The target, ribonuclease VapC from Alphaproteobacteria: MILLDTNVVSEPIRRHPDNRVLDWLDAQAIESLYLSTISLAELLLGAEILPVGRRRAALVAALEQQIADLFGDRIIPFDIAAAEAYAKVVVRARTQGHTISIADGQIAGVAAANKLRIASRDELPFRAAGLVVINPWKHEA

The starting design, a 77-residue minibinder: MISLSELYKAMKEAFEDYGDSSESIDEKFKYLKEFLEVALKEGKITEGEYKFFLFLISRKYLYIIQVEERERRRRRR

This is the structural model for those sequences.
Amino acid sequence: MILLDTNVVSEPIRRHPDNRVLDWLDAQAIESLYLSTISLAELLLGAEILPVGRRRAALVAALEQQIADLFGDRIIPFDIAAAEAYAKVVVRARTQGHTISIADGQIAGVAAANKLRIASRDELPFRAAGLVVINPWKHEA
Amino acid sequence: MISLSELYKAMKEAFEDYGDSSESIDEKFKYLKEFLEVALKEGKITEGEYKFFLFLISRKYLYIIQVEERERRRRRR
């Protein structure tokens, strides 16, 4: 069971996606993939910055419905348990001399509280937080 | 089965190799959705894969519209 960092879920839509990430995603059972509400917020932000109107409203609603349909109960909130884990994992990373962004720290907290592995391009902050990290950019078919 | 690599090719042909009109982008988005619906009916993808691919093409469509909107605003300044 794997929590996806935003960079992993966004790779397929980039101009020149890395085939190793595409192959890694193809190899996963979709039911094993988890999304945090922090990553959800990042995904929705893009739609909300369009000009107010029917097109924006339709796109926001469609994206919200698609994410809900895809992940369902595999969207994991940043709740009280995640907040408690956040404090511990951020201190752990800082003690090892690693800067961790607020968003990455919150994602790490969600993963730690729910005993999830994390898939991310950015291994070092999450490893310093004490997580098991998968880097799809290092996947070999 | 349809892979992410095959989906990426379809998205590139529809979005990145096509003109700059948002209306033509809307038509290509509709085509890709219909492509996924047919693939699902033919058993070439699972329901889970259908949902994932639909999510990806929707995000790509949104990204292209955002880029076009920023460029339109720059030209009006």

The target site is largely helical and hydrophobic, including Val9, Ile13, Leu43, Leu63, Ile67 and Leu70, alongside polar Ser10, Arg55 and Gln66 and loops around Arg15 and Leu50. The binder meets it mainly through its third helix, with further contacts from the first two. All structures and binding outcomes here are computed predictions, not measurements.

## Candidate 1

Q: Binder Ser58, in the third helix, hydrogen-bonds to target Gln66. What does Ser58Thr do?

A: Predicted affinity rises, and this design becomes the baseline, the running best on which changes are made. Threonine keeps the bond and also rests against target Leu63 and Gln66, probably thanks to its extra methyl group.

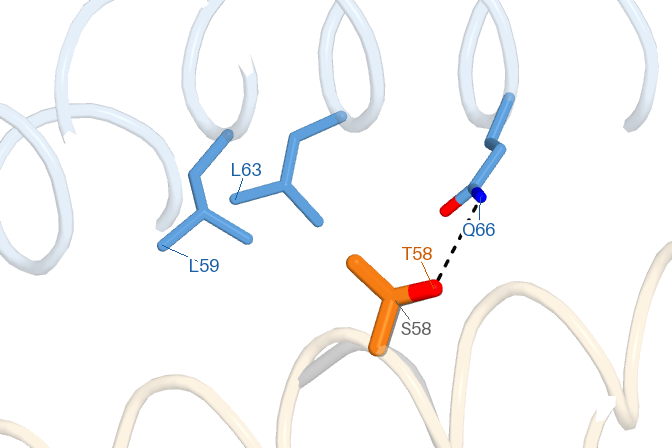
Ser58Thr beside target Leu59, Leu63 and Gln66, with the old side chain gray, the new one orange and target residues blue. Here and below, any dashes link polar atoms that lie close in one sampled model; some don't hold up in repeat predictions, and the text doesn't count them.

## Candidate 2

Q: Binder Leu62 lies against target Gly46, Ala47 and Leu50. How does Leu62His fare?

A: Predicted binding is greatly reduced. The variant cannot be placed reliably, so its contacts are unknown, but a polar ring plausibly suits this nonpolar patch poorly.

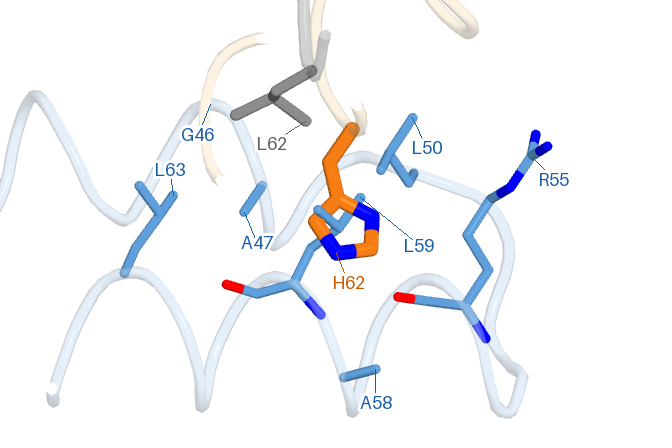
Leu62His laid onto the earlier design's pose, near target Gly46, Ala47 and Leu50.

## Candidate 3

Q: Binder Arg59 hydrogen-bonds to the target's Ser10 and Val9 backbone, and touches its Ile13 and Leu43. What follows from Arg59Tyr?

A: Predicted binding is essentially unchanged, and arginine stays. Tyrosine preserves the Ser10 bond and the packing, suggesting that positive charge is dispensable here.

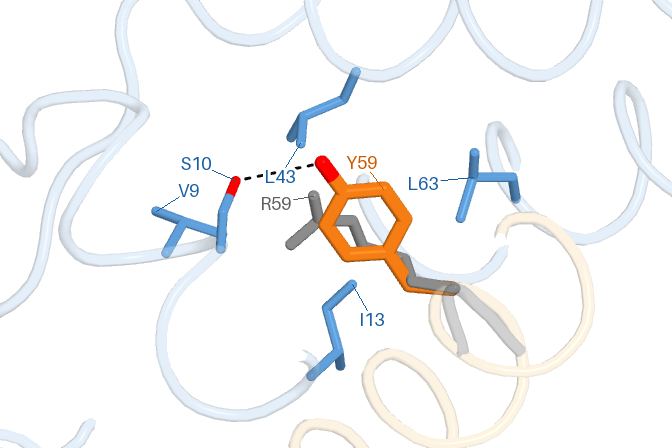
Arg59Tyr with target Val9, Ser10, Ile13 and Leu43.

## Candidate 4

Q: Binder Phe55 sits among target Val9, Leu43, Leu63, Ile67 and Leu70. What happens with Phe55Tyr?

A: Predicted affinity falls. Of those partners, tyrosine retains only Leu63 and Ile67, likely because its hydroxyl is costly to bury among hydrocarbon side chains.

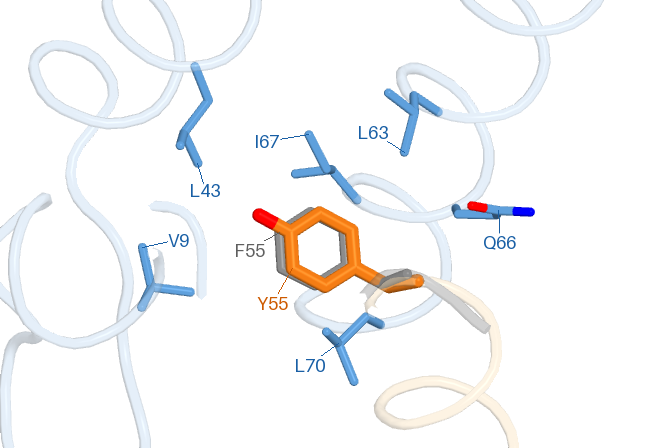
Phe55Tyr among target Val9, Leu43, Leu63, Ile67 and Leu70.

## Candidate 5

Q: Binder Lys60 touches target Ile13 and hydrogen-bonds to its backbone. What about Lys60Val?

A: The change is expected to hurt. Valine still touches Ile13, but its side chain cannot donate a hydrogen bond, which probably explains the loss.

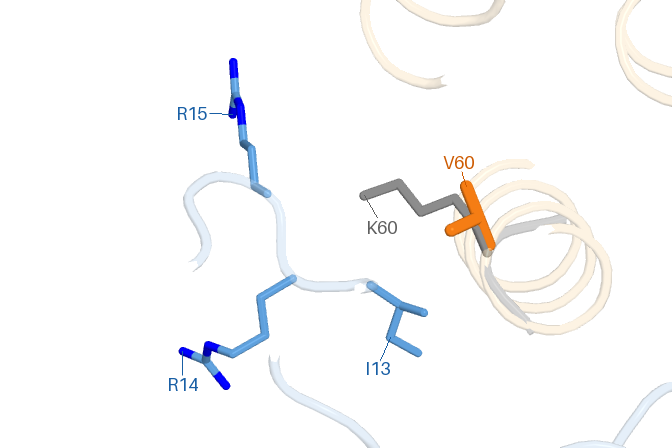
Lys60Val near target Ile13, Arg14 and Arg15.

## Candidate 6

Q: Binder Phe55 occupies the hydrophobic pocket around target Val9 and Ile67. How does Phe55Glu compare?

A: Predicted affinity falls steeply. Glutamate touches target Leu63, Gln66 and Ile67 but gives up Val9, Leu43 and Leu70, and binder Arg59 loses its bond to target Ser10. Burying a charge is the likely penalty.

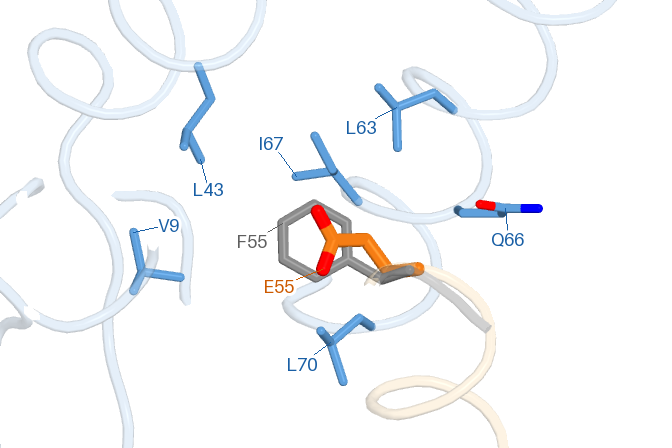
Phe55Glu with target Val9, Leu63, Gln66 and Ile67.

## Candidate 7

Q: What does Phe55Trp do in that same pocket, where the binder's phenyl ring spans target Val9 and Leu70?

A: Predicted binding holds about level, so phenylalanine remains. Tryptophan trades target Leu63 for Gln66 and Phe71 while keeping the other partners. The pocket apparently accepts a larger ring that is mostly nonpolar.

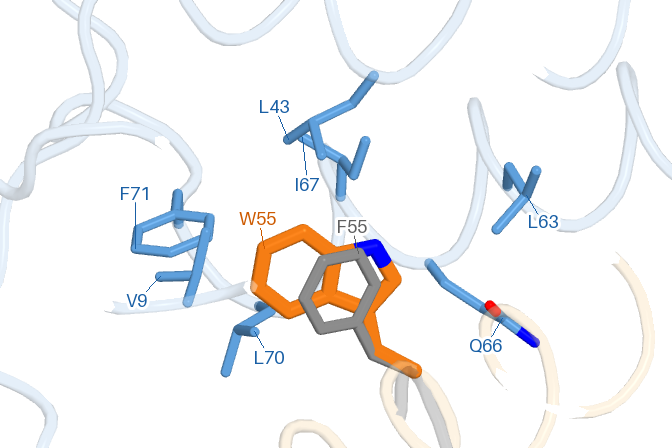
Phe55Trp among target Val9, Leu43, Leu70 and Phe71.

## Candidate 8

Q: Binder Tyr8, in the first helix, touches target Pro17 and hydrogen-bonds to the target backbone at Arg15, as binder Lys60 does at Ile13. What comes of Tyr8Phe/Lys60Arg?

A: The pair is predicted to diminish binding. Arginine keeps lysine's contacts, while phenylalanine loses the Arg15 bond and shifts to target Pro12 and Leu22. That loss may be responsible, though this candidate cannot separate the changes.

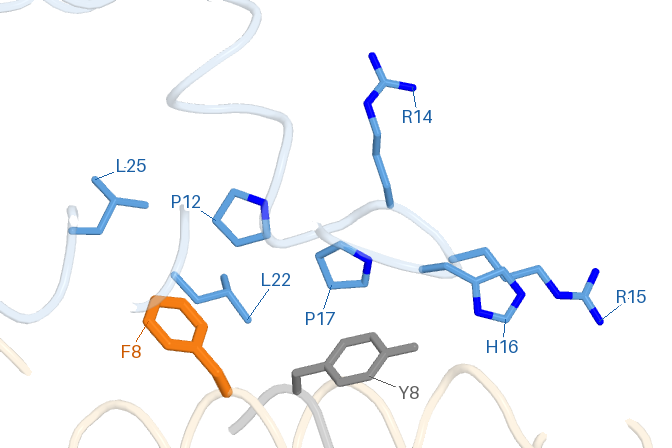
Tyr8Phe near target Pro12, Arg15, Pro17 and Leu22.

## Candidate 9

Q: The binder's own Gln66 hydrogen-bonds to the backbone of target Gly46 and touches target Leu50. How does Gln66Phe fare?

A: Predicted binding is reduced. The ring still meets Leu50 but cannot form the bond, suggesting that a donor is worth more here than hydrophobic bulk.

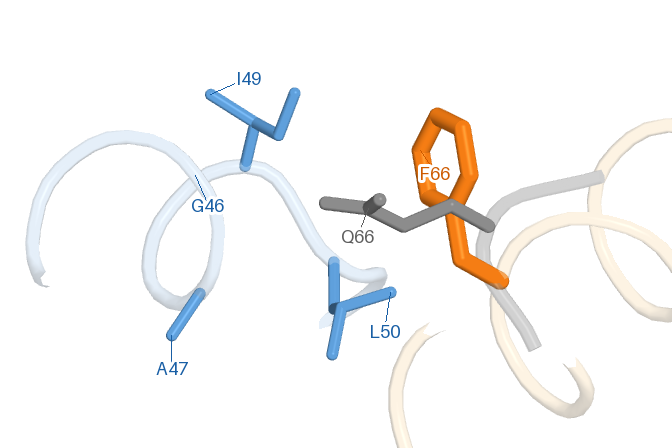
Gln66Phe beside target Gly46 and Leu50.

## Candidate 10

Q: Binder Arg59 reaches target Val9, Ser10, Ile13 and Leu43. What is the effect of Arg59His?

A: Predicted affinity falls. Only the Ile13 contact survives. Histidine is probably too short to reach Ser10 as both arginine and tyrosine do.

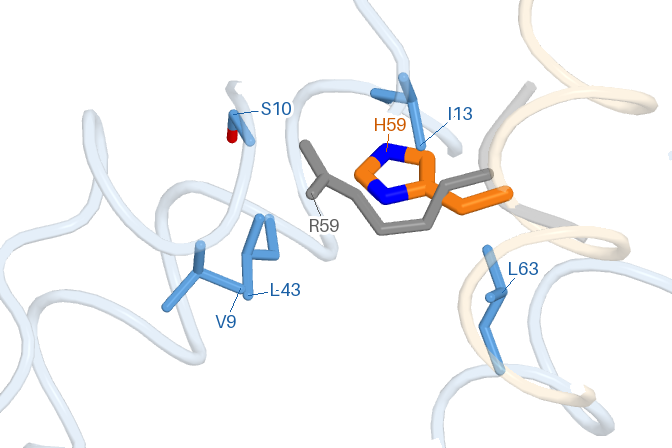
Arg59His with target Val9, Ser10, Ile13 and Leu43.

## Candidate 11

Q: Binder Ile65, late in the third helix, leans on target Leu50 and Arg55. What does Ile65Val do?

A: It is predicted to boost binding and joins the baseline. Valine is smaller but touches the same residues, so the contacts do not explain the gain.

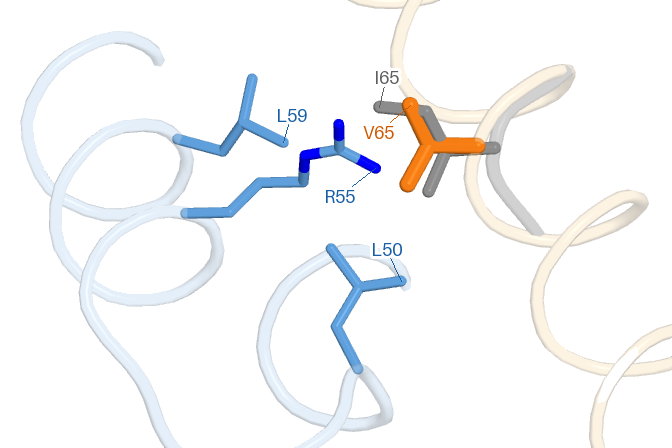
Ile65Val beside target Leu50, Arg55 and Leu59.

## Candidate 12

Q: In the binder's third helix, Gly48 only grazes target Ile30 and Leu70, and Tyr63 has no lasting target partner. What about Gly48Gln/Tyr63Gln?

A: Predicted binding is improved, and both changes enter the baseline. Gln48 rests on target Ile30, while Gln63 hydrogen-bonds to the backbone of target Ile13. Either contact could contribute, as could replacing a flexible glycine in a helix, but neither change is tested alone.

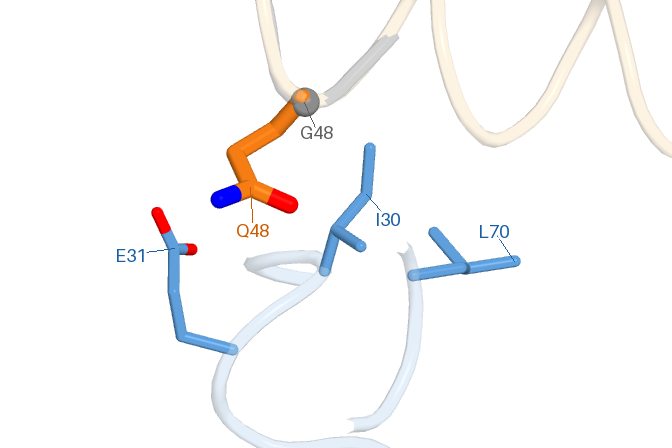
Gly48Gln near target Ile30, Glu31 and Leu70.

## Candidate 13

Q: Binder Lys51 contacts target Asp69 and Leu70, and binder Phe52 also meets that leucine. What happens with Lys51Met/Phe52Tyr?

A: Predicted affinity falls sharply. Both new residues keep the same partners, so the contacts offer no explanation. Removing a positive charge near Asp69 or adding a hydroxyl near Leu70 might be responsible.

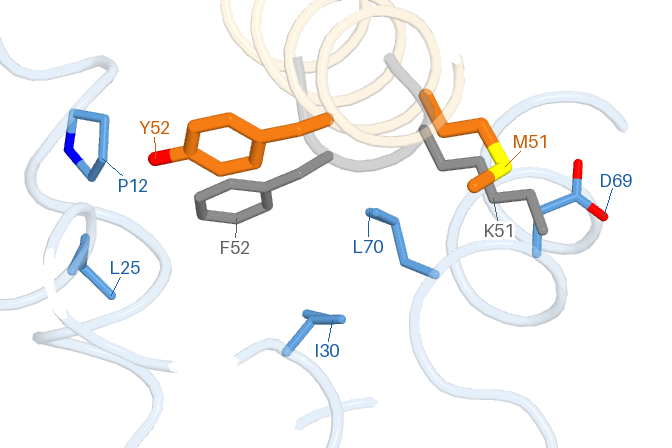
Lys51Met/Phe52Tyr with target Ile30, Asp69 and Leu70.

## Candidate 14

Q: Binder Thr58 touches target Leu63 and hydrogen-bonds to target Gln66. How does Thr58Phe compare?

A: It is expected to hurt badly. The ring adds contacts with target Leu43, Leu59 and Ala62, but the bond disappears and binder Leu54 parts from target Gln66. The lost bond, perhaps with crowding, seems to outweigh the wider contact.

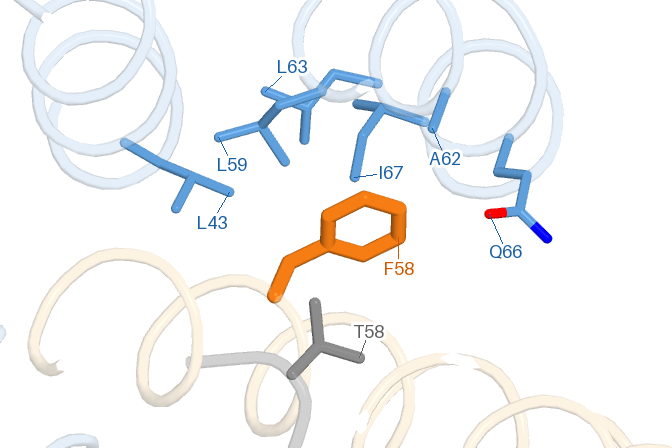
Thr58Phe among target Leu43, Leu59, Ala62, Leu63 and Gln66.

## Candidate 15

Q: Binder Glu16, in the first helix, makes no persistent contact with the target. What does Glu16Lys do?

A: Predicted binding is about the same, and the baseline stands. Lysine finds no partner either, probably leaving the reversed charge too distant to matter.

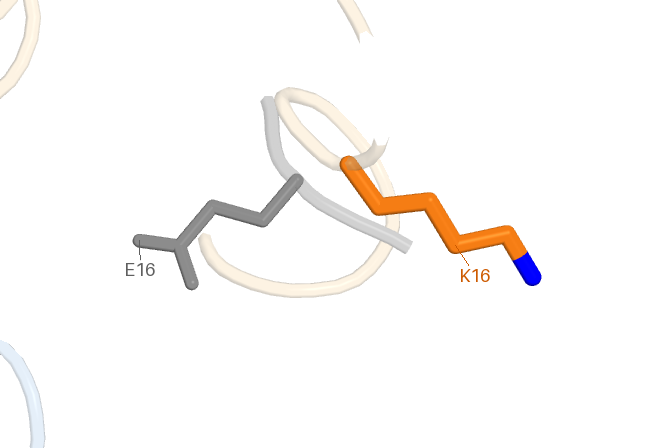
Glu16Lys, with no target residue close enough to draw.

## Candidate 16

Q: Binder Tyr8 meets the target loop at Pro17 and the Arg15 backbone. What follows from Tyr8Asn?

A: Predicted affinity scarcely moves, so tyrosine stays. Asparagine still touches Pro17 and bonds to the target backbone at Pro12 and Arg14, while binder Lys12 takes over the Arg15 bond. These substitutes apparently compensate.

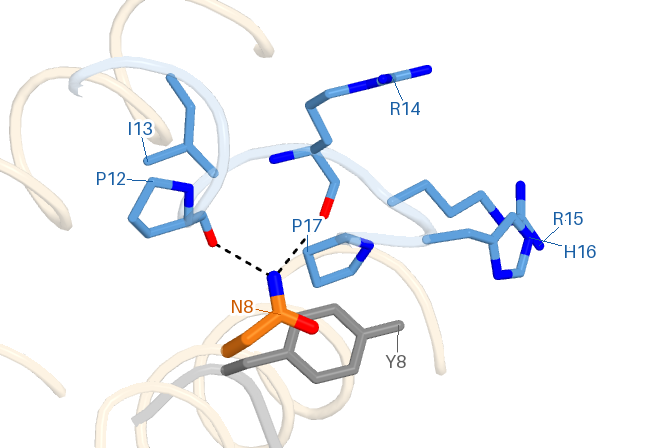
Tyr8Asn beside target Pro12, Arg14, Arg15 and Pro17.

## Candidate 17

Q: Binder Tyr8 and Thr58 hydrogen-bond to the target's Arg15 backbone and Gln66, respectively. How does Tyr8Phe/Thr58Gly fare?

A: Predicted binding is reduced. Phenylalanine lies against target Arg15 and Pro17 without bonding, and glycine hardly reaches target Gln66. Either lost bond could contribute, and glycine may also loosen the helix.

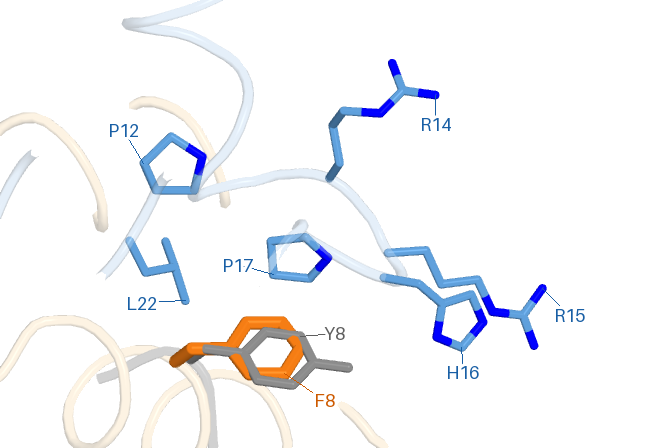
Tyr8Phe with target Arg15 and Pro17.

## Candidate 18

Q: Binder Ser3, in a loop before the first helix, just brushes target Asp26. What about Ser3Thr?

A: Predicted binding is effectively unchanged, and serine is kept. Threonine remains equally peripheral. Binder Arg59 loses its bond to the target's Val9 backbone, apparently at little cost.

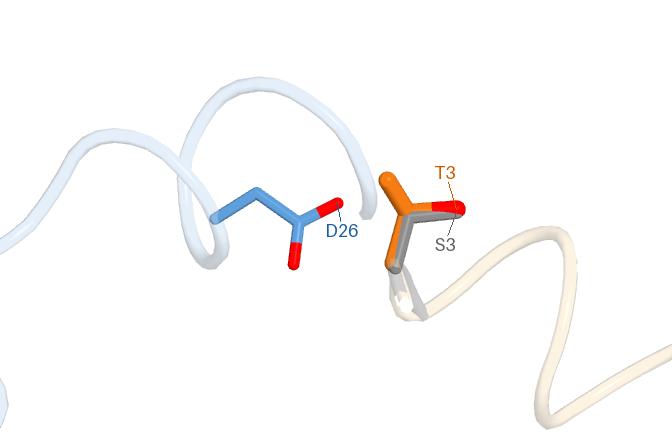
Ser3Thr near target Asp26.

## Candidate 19

Q: Binder Tyr8 touches target Pro17 and bonds to the backbone of target Arg15. What does Tyr8Phe do alone?

A: Predicted affinity falls. The ring moves to target Pro12, Leu22 and Leu25, and binder Leu4 loses contact with those two leucines. Since asparagine is tolerated here, hydrogen bonding to the loop probably matters more than an aromatic ring.

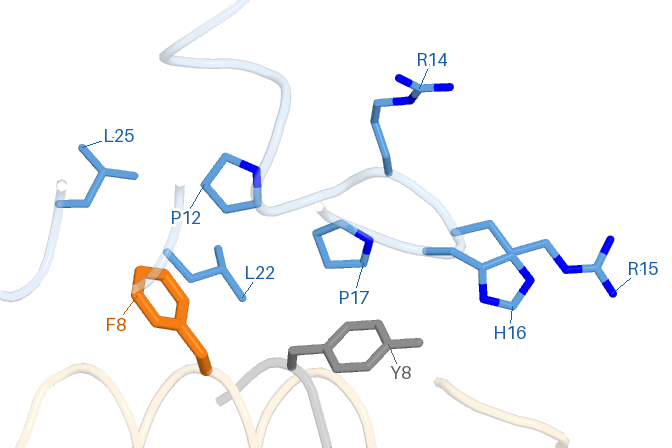
Tyr8Phe near target Pro12, Arg15, Leu22 and Leu25.

## The final design

The best design carries Gly48Gln/Ser58Thr/Tyr63Gln/Ile65Val, and its predicted binding is greatly improved over the start.

Its sequence: MISLSELYKAMKEAFEDYGDSSESIDEKFKYLKEFLEVALKEGKITEQEYKFFLFLITRKYLQIVQVEERERRRRRR

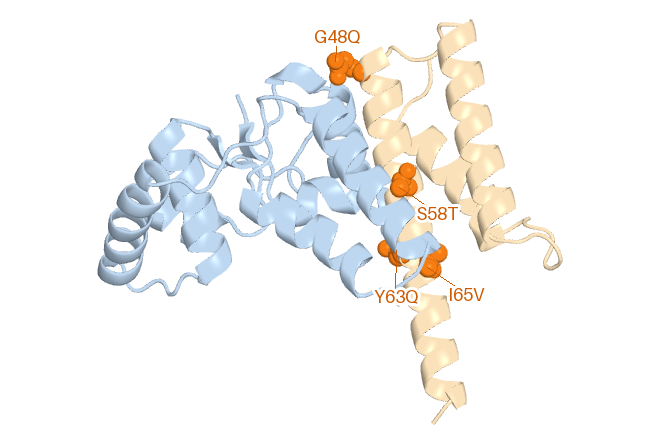
The final complex, with the target pale blue, the binder pale orange and side chains that differ from the start as orange spheres.

## What this target wants

The predictions favor a binder helix that covers the target's hydrophobic surface while supplying hydrogen bonds around it. Binder position 55 suits phenylalanine or tryptophan, in the pocket around target Val9, Ile67 and Leu70, and position 62 suits leucine against target Ala47 and Leu50. Compact side chains do best at two other binder positions: threonine at 58, bonding to target Gln66, and valine at 65.

The favored polar contacts often involve the target's backbone. Binder tyrosine or asparagine at 8 engages the loop around target Arg15, binder Lys60 bonds to target Ile13, and binder Gln66 to target Gly46. Binder position 59 calls for the reach of arginine or tyrosine toward target Ser10, and glutamines at 48 and 63 are favored as a pair.

In the binder, the predictions argue against glutamate or tyrosine at 55, histidine at 59 or 62, a bulky ring at 58 and the Lys51Met/Phe52Tyr combination. They also disfavor replacing the hydrogen-bond donors at 8, 60 and 66 with purely hydrophobic side chains.